Point mutations in a minibinder against an Ignicoccus BFN domain-containing protein

The target was a BFN domain-containing protein from Ignicoccus, possibly a single domain of it: MICKLEDSRTFRLYYIPIEIVYAIKNLKEGFGEVPRNARNSLFDILPYFESVIENFKSVIEKVVIDELDEDSGLYTAKLFLNLGSVKLSIPMIPSHAIYLALITDKPIYVDEKLLEREYGEVGDYED

The starting design was a 63-residue minibinder: LSREEAYAYLRRKAGSPSEVVILLETDENGREYLVVYLNAPRLDEDGEELDEPIIMEMYAYIN

In silico complex, binder last:
Amino acid sequence: MICKLEDSRTFRLYYIPIEIVYAIKNLKEGFGEVPRNARNSLFDILPYFESVIENFKSVIEKVVIDELDEDSGLYTAKLFLNLGSVKLSIPMIPSHAIYLALITDKPIYVDEKLLEREYGEVGDYED
Amino acid sequence: LSREEAYAYLRRKAGSPSEVVILLETDENGREYLVVYLNAPRLDEDGEELDEPIIMEMYAYIN
Repeated sequence: MICKLEDSRTFRLYYIPIEIVYAIKNLKEGFGEVPRNARNSLFDILPYFESVIENFKSVIEKVVIDELDEDSGLYTAKLFLNLGSVKLSIPMIPSHAIYLALITDKPIYVDEKLLEREYGEVGDYED
Repeated sequence: LSREEAYAYLRRKAGSPSEVVILLETDENGREYLVVYLNAPRLDEDGEELDEPIIMEMYAYIN
């Protein structure tokens, strides 16, 4: 997944699996008209498993997009879990983690360090 | 609905929980894609939520 920053208020993720977008559409009311997909994916089925979703809500704390691998151009999101006496952070594909947060109504954050970094902007090293 | 209207809508919201707007757009070659606009709060190095949320754009081609 490749993301480019064009201004300090926009964060762009490219090459999102179309299935995630359709799953988000089916989950949330949004503006605009989106074509109807002919077939559902696993993401569309997951919300029907209410006991699983309830368990996810009890365990998932938040999703934070906090890393960029500059070699690949891929972002990583962290899924934060609270299992009682144990807390975990699990690296995930951002679109997948975002979907999990949306189906559980958990907060999605972006780490400010990703927004303050710009290609070619280096303080004392600029020509 | 336009990109400007999506941004105006999302900036009026707190972003916790995130709000979503999905638009169908066309690139310069006529290929259609979907854009998910989503507001999200920002975190500083100390894990503190900053005031102004960011707007995320997630792009997916339909084919």

The binder's third strand paired with the target's backbone from Arg9 to Ile16, while its second strand bonded to the backbone of Val110 and Glu112. Hydrophobic binder side chains also rested on the target helix bearing Ile18, Val21 and Ile24. All structures and binding effects reported here were computed, not measured.

Each variant carried one binder mutation and was compared with the incumbent, the best design up to that point.

Variant 1. Alanine 60, which lay against target Ile16 and Ile18, was mutated to methionine. This likely made the binder looser than the incumbent, and it was dropped. Met60 kept both neighbours and also reached target Val21, so the contacts did not explain the loss.

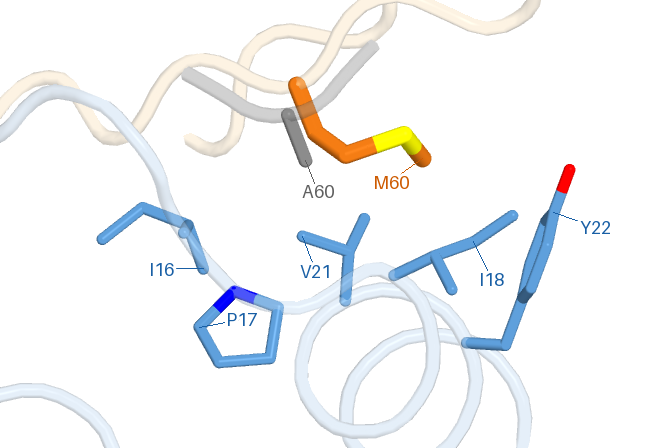
Alanine 60 (old side chain, gray) to methionine (new side chain, orange), with target Ile16, Ile18 and Val21 in blue. Only one of the repeated predictions is pictured each time, with dashes for its possible hydrogen bonds; the text follows the consensus of the predictions, so the two can differ.

Variant 2. Glutamate 52, a loop residue salt-bridged to target Arg9, became asparagine. Upon this mutation, the complex was predicted to form more readily, and the variant became the incumbent. Asn52 had no steady target contact. Binder Ser18 gained a hydrogen bond to target Asp105, while binder Leu38 and Met56 lost touch with target Leu102 and Val110, respectively. The salt bridge was apparently dispensable, as exposed ones often are, but the source of the gain was unclear.

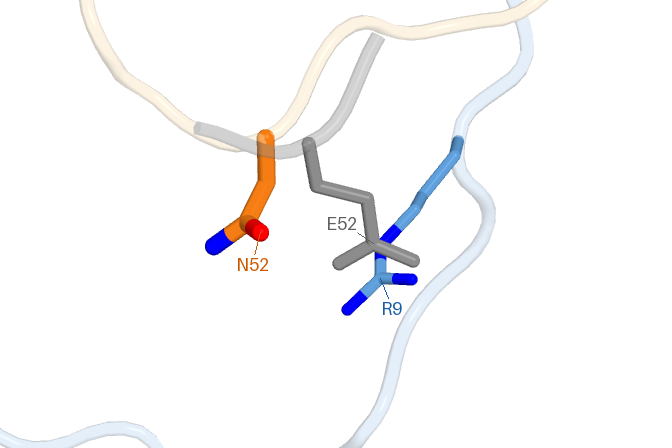
Glutamate 52 to asparagine, with target Arg9.

Variant 3. Glutamate 49, in the same loop and resting on target Tyr109, was changed to tyrosine. With this mutation, the target was expected to be held more weakly, so Glu49 stayed. Tyr49 still met Tyr109, and binder Ile22 gained a backbone hydrogen bond to target Phe31. Neither accounted for the decline, though the lost negative charge may have mattered.

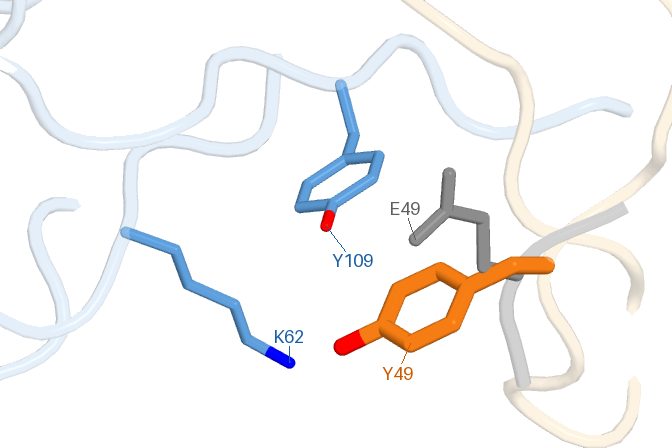
Glutamate 49 to tyrosine, with target Lys62 and Tyr109.

Variant 4. Alanine 40, in the second strand, grazed target Ile108 and Val110 and was mutated to aspartate. This likely made the binder far looser, and it was rejected. The variant could not be placed reliably on the target. A carboxylate beside these hydrophobic residues would probably shed water without finding a compensating partner.

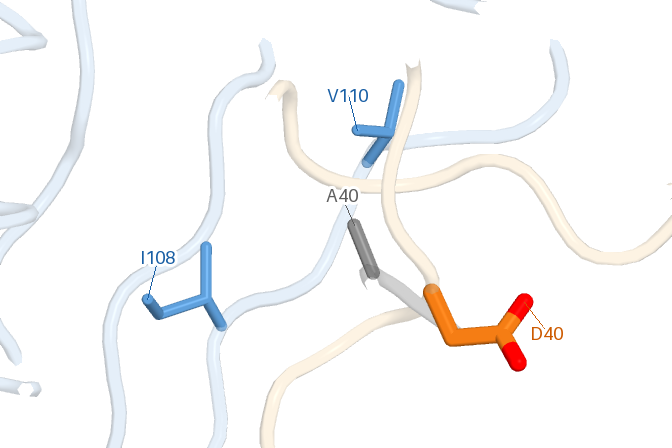
Alanine 40 to aspartate, laid onto the earlier design's pose, with target Ile108 and Val110.

Variant 5. Isoleucine 62, near the binder's C-terminus and in faint contact with target Ile18 and Tyr22, became leucine. The complex was predicted to form about as readily, and the incumbent stood. Leu62 settled against Ile18, but exchanging similar side chains at the periphery seemed to matter little.

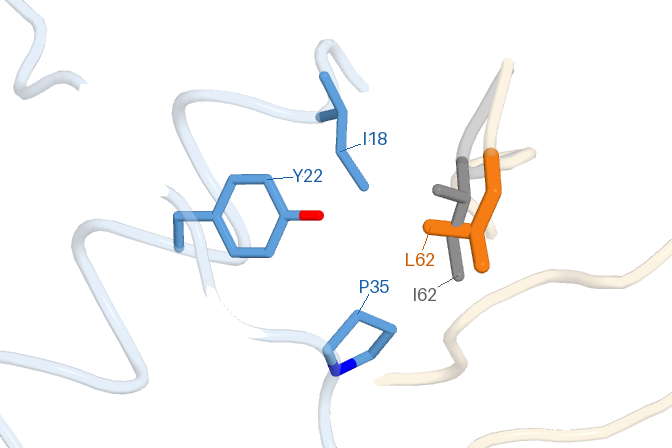
Isoleucine 62 to leucine, with target Ile18, Tyr22 and Pro35.

Variant 6. Leucine 43 was changed to aspartate. This second-strand residue had covered target Val64 and Tyr109 and formed backbone hydrogen bonds with Val110 and Glu112. The modelled hold on the target was much weaker, and the mutation was discarded. Asp43 retained only Tyr109, and binder Glu49, Leu50 and Ile54 also lost contacts. A short, charged side chain probably could not replace leucine on this nonpolar patch.

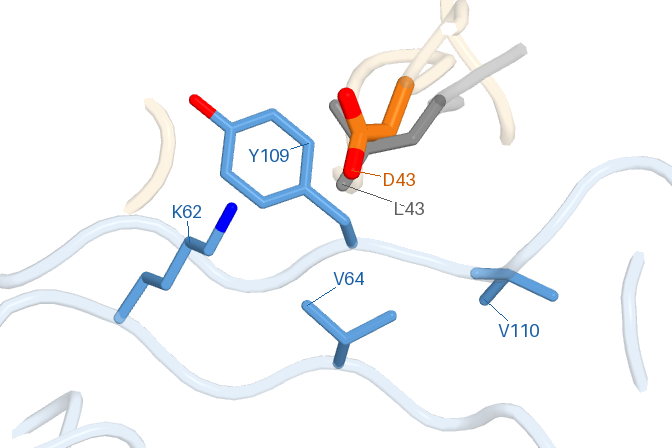
Leucine 43 to aspartate, with target Val64, Tyr109 and Val110.

Variant 7. Methionine 58, a third-strand residue nestled among target Leu13, Ile16, Ser95 and Ile98, was mutated to arginine. This likely made the binder much looser, so Met58 remained. No dependable binding arrangement emerged, plausibly because arginine brought a charge into a largely hydrophobic pocket.

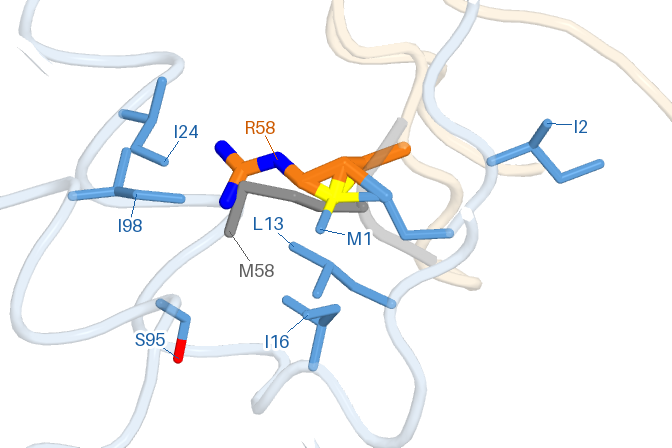
Methionine 58 to arginine, with target Leu13, Ile16, Ser95 and Ile98.

Variant 8. Leucine 34, which rested on target Ile18 and Val21 from the second strand, became valine. Upon this mutation, predicted complex formation was essentially unchanged, and leucine was kept. The valine held on to Val21 and traded Ile18 for the target's own Val34, while binder Leu24 reached target Glu33. The gains and losses may have balanced.

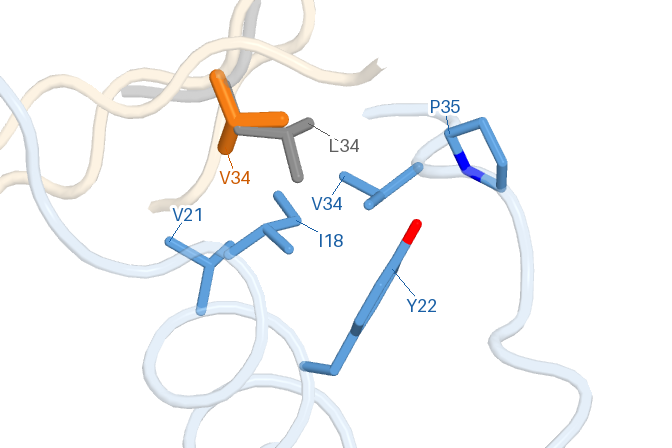
Leucine 34 to valine, with target Ile18, Val21 and Val34.

Variant 9. Proline 41, which lay on target Tyr109 and bonded to the backbone of Val110, was changed to arginine. The target was expected to be held more tightly, and this variant became the incumbent. Arg41 preserved both contacts, touched target Pro107 and added a backbone hydrogen bond to Ile108. Proline has no amide hydrogen to donate, so replacing it probably allowed the strand pairing to extend.

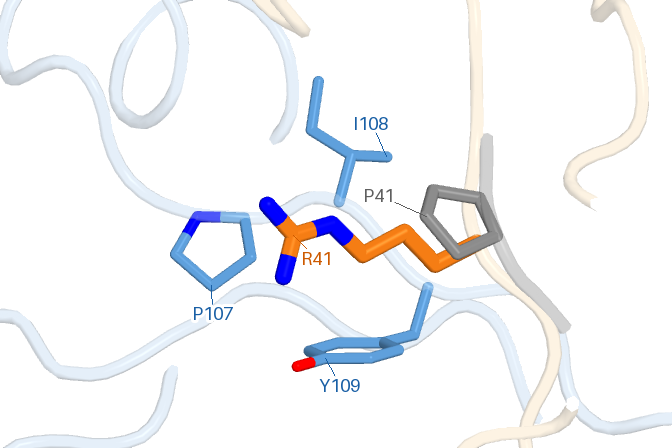
Proline 41 to arginine, with target Pro107, Ile108 and Tyr109.

Variant 10. Tyrosine 61, at the end of the third strand, only brushed target Ile18 and was mutated to asparagine. This likely left the binder neither tighter nor looser, and it was not adopted. Asn61 was similarly remote, although binder Ile22 picked up target Val21. The aromatic ring evidently contributed little to the interface.

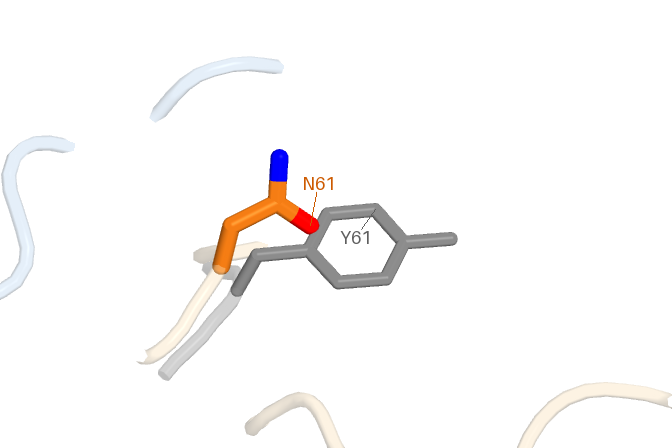
Tyrosine 61 to asparagine, with no target residue close enough to be drawn.

Variant 11. Leucine 34, still against target Ile18 and Val21, became methionine. The complex was computed to form about as readily, leaving the incumbent in place. Met34 kept Val21 but lost Ile18. Together with the valine variant, this suggested that several hydrophobic shapes served equally well.

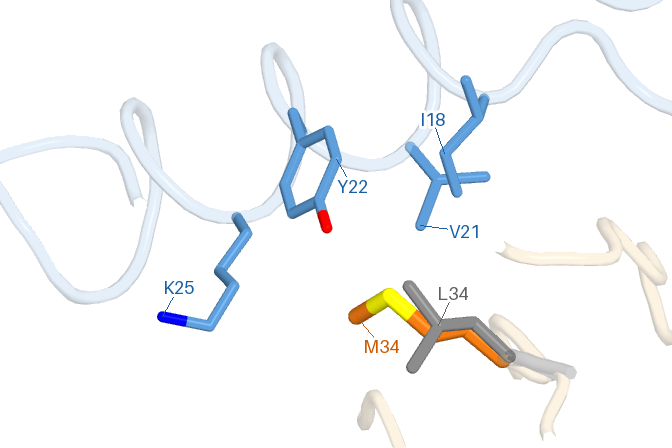
Leucine 34 to methionine, with target Ile18, Val21 and Tyr22.

Variant 12. Leucine 43, with its contacts to target Val64, Tyr109, Val110 and Glu112, was again changed to aspartate, now alongside binder Arg41. The target was predicted to be held more weakly, though the penalty was smaller than before, and Leu43 stayed. This time the backbone hydrogen bonds survived, perhaps supported by the extended strand pairing. Val64 was lost in both cases, which pointed to hydrophobic packing as the leucine's contribution.

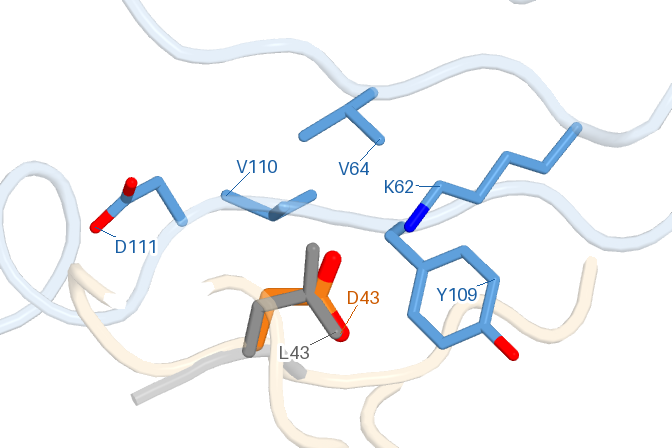
Leucine 43 to aspartate, with target Val64, Tyr109, Val110 and Asp111.

Variant 13. Alanine 60, beside target Ile16 and Ile18, was mutated to phenylalanine. This likely left binding much as it was, and alanine was retained. Phe60 touched the same residues, while binder Leu34 lost Ile18 and other contacts shifted. Since this large ring was tolerated, bulk alone seemed unlikely to explain the earlier methionine result.

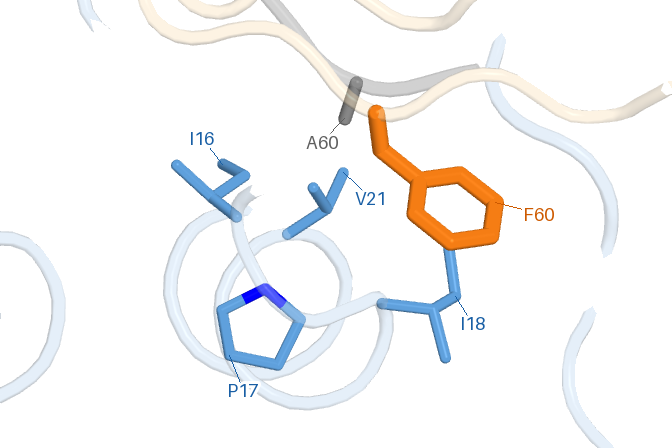
Alanine 60 to phenylalanine, with target Ile16, Ile18 and Val21.

Variant 14. Isoleucine 54, a third-strand residue lying against target Val110 and Leu115, became serine. Upon this mutation, the modelled complex formed less readily, and the variant was set aside. Ser54 kept Leu115 and hydrogen-bonded to the backbone of target Arg9, but lost Val110. Binder Glu49 also lost a hydrogen bond to target Tyr109. The new polar contact probably failed to repay the missing hydrophobic surface.

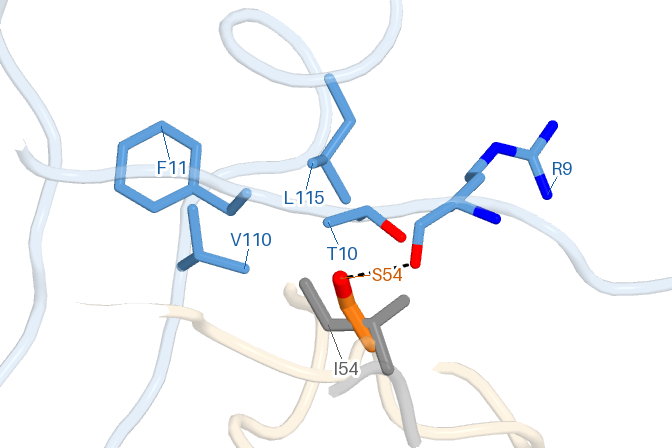
Isoleucine 54 to serine, with target Arg9, Val110 and Leu115.

Variant 15. Arginine 41, which touched target Pro107 and Tyr109 and paired with the backbone of Ile108 and Val110, was changed to methionine. The target was expected to be held about equally tightly, so arginine stayed. Met41 lost Pro107 but kept the other contacts. This supported the inference that the earlier gain came from the backbone amide rather than from arginine's charge.

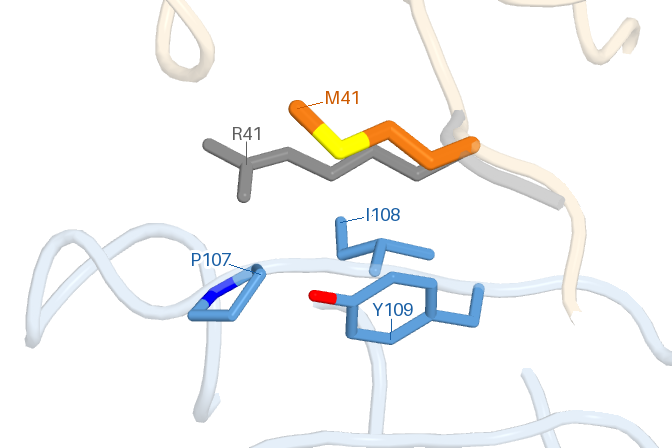
Arginine 41 to methionine, with target Pro107, Ile108 and Tyr109.

Variant 16. Asparagine 52, which only skimmed target Asp7, was mutated to proline. This likely made the binder neither tighter nor looser, and the incumbent remained. Pro52 lay against target Leu5, Glu6 and Asp7. Possibly offsetting this, binder Ile54 traded target Val110 for Arg9, and binder Glu49 lost its hydrogen bond to target Tyr109.

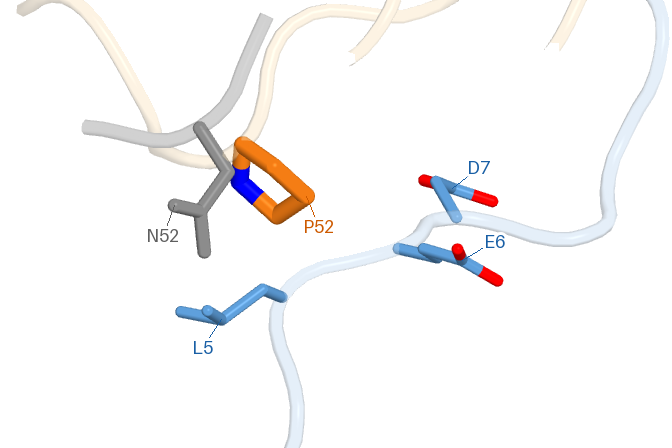
Asparagine 52 to proline, with target Leu5, Glu6 and Asp7.

The best design was variant 9, which combined glutamate 52 to asparagine with proline 41 to arginine. It was predicted to bind far better than the starting design, with a confidently modelled interface: LSREEAYAYLRRKAGSPSEVVILLETDENGREYLVVYLNARRLDEDGEELDNPIIMEMYAYIN

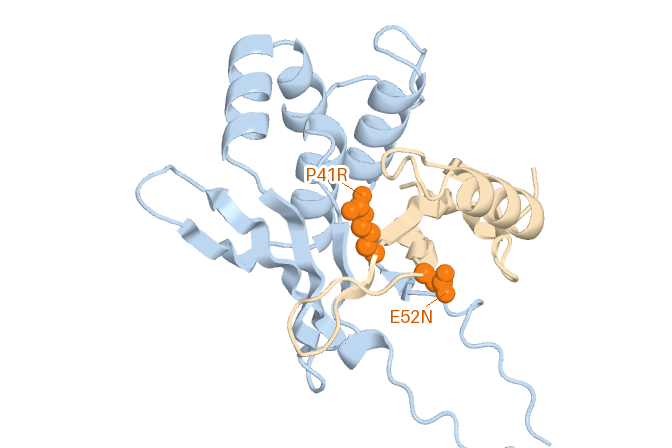
The final complex, with the target in pale blue, the binder in pale orange and side chains that differ from the start as orange spheres.

Overall, the predictions favored a binder that paired with the target's backbone on both sides of the site, through binder residues 55, 57 and 59 along target Phe11 to Ile16, and residues 41 and 43 along target Ile108 to Glu112. Position 41 appeared to need a backbone hydrogen-bond donor, with arginine and methionine both preferable to proline.

The favored side chains at the main anchors were hydrophobic: binder Met58 among target Leu13, Ile16 and Ile98, binder Leu43 on target Val64 and Tyr109, and binder Ile54 on target Val110 and Leu115. Position 34 accepted leucine, valine or methionine against target Val21, and positions 61 and 62 were indifferent to the mutations tried. At position 52, neutral asparagine or proline was favored over glutamate.

The predictions argued most strongly against aspartate at binder positions 40 and 43 and arginine at 58, each of which set a charge against a nonpolar surface. They also disfavored serine at 54, tyrosine in place of Glu49, and methionine at 60, where alanine sufficed.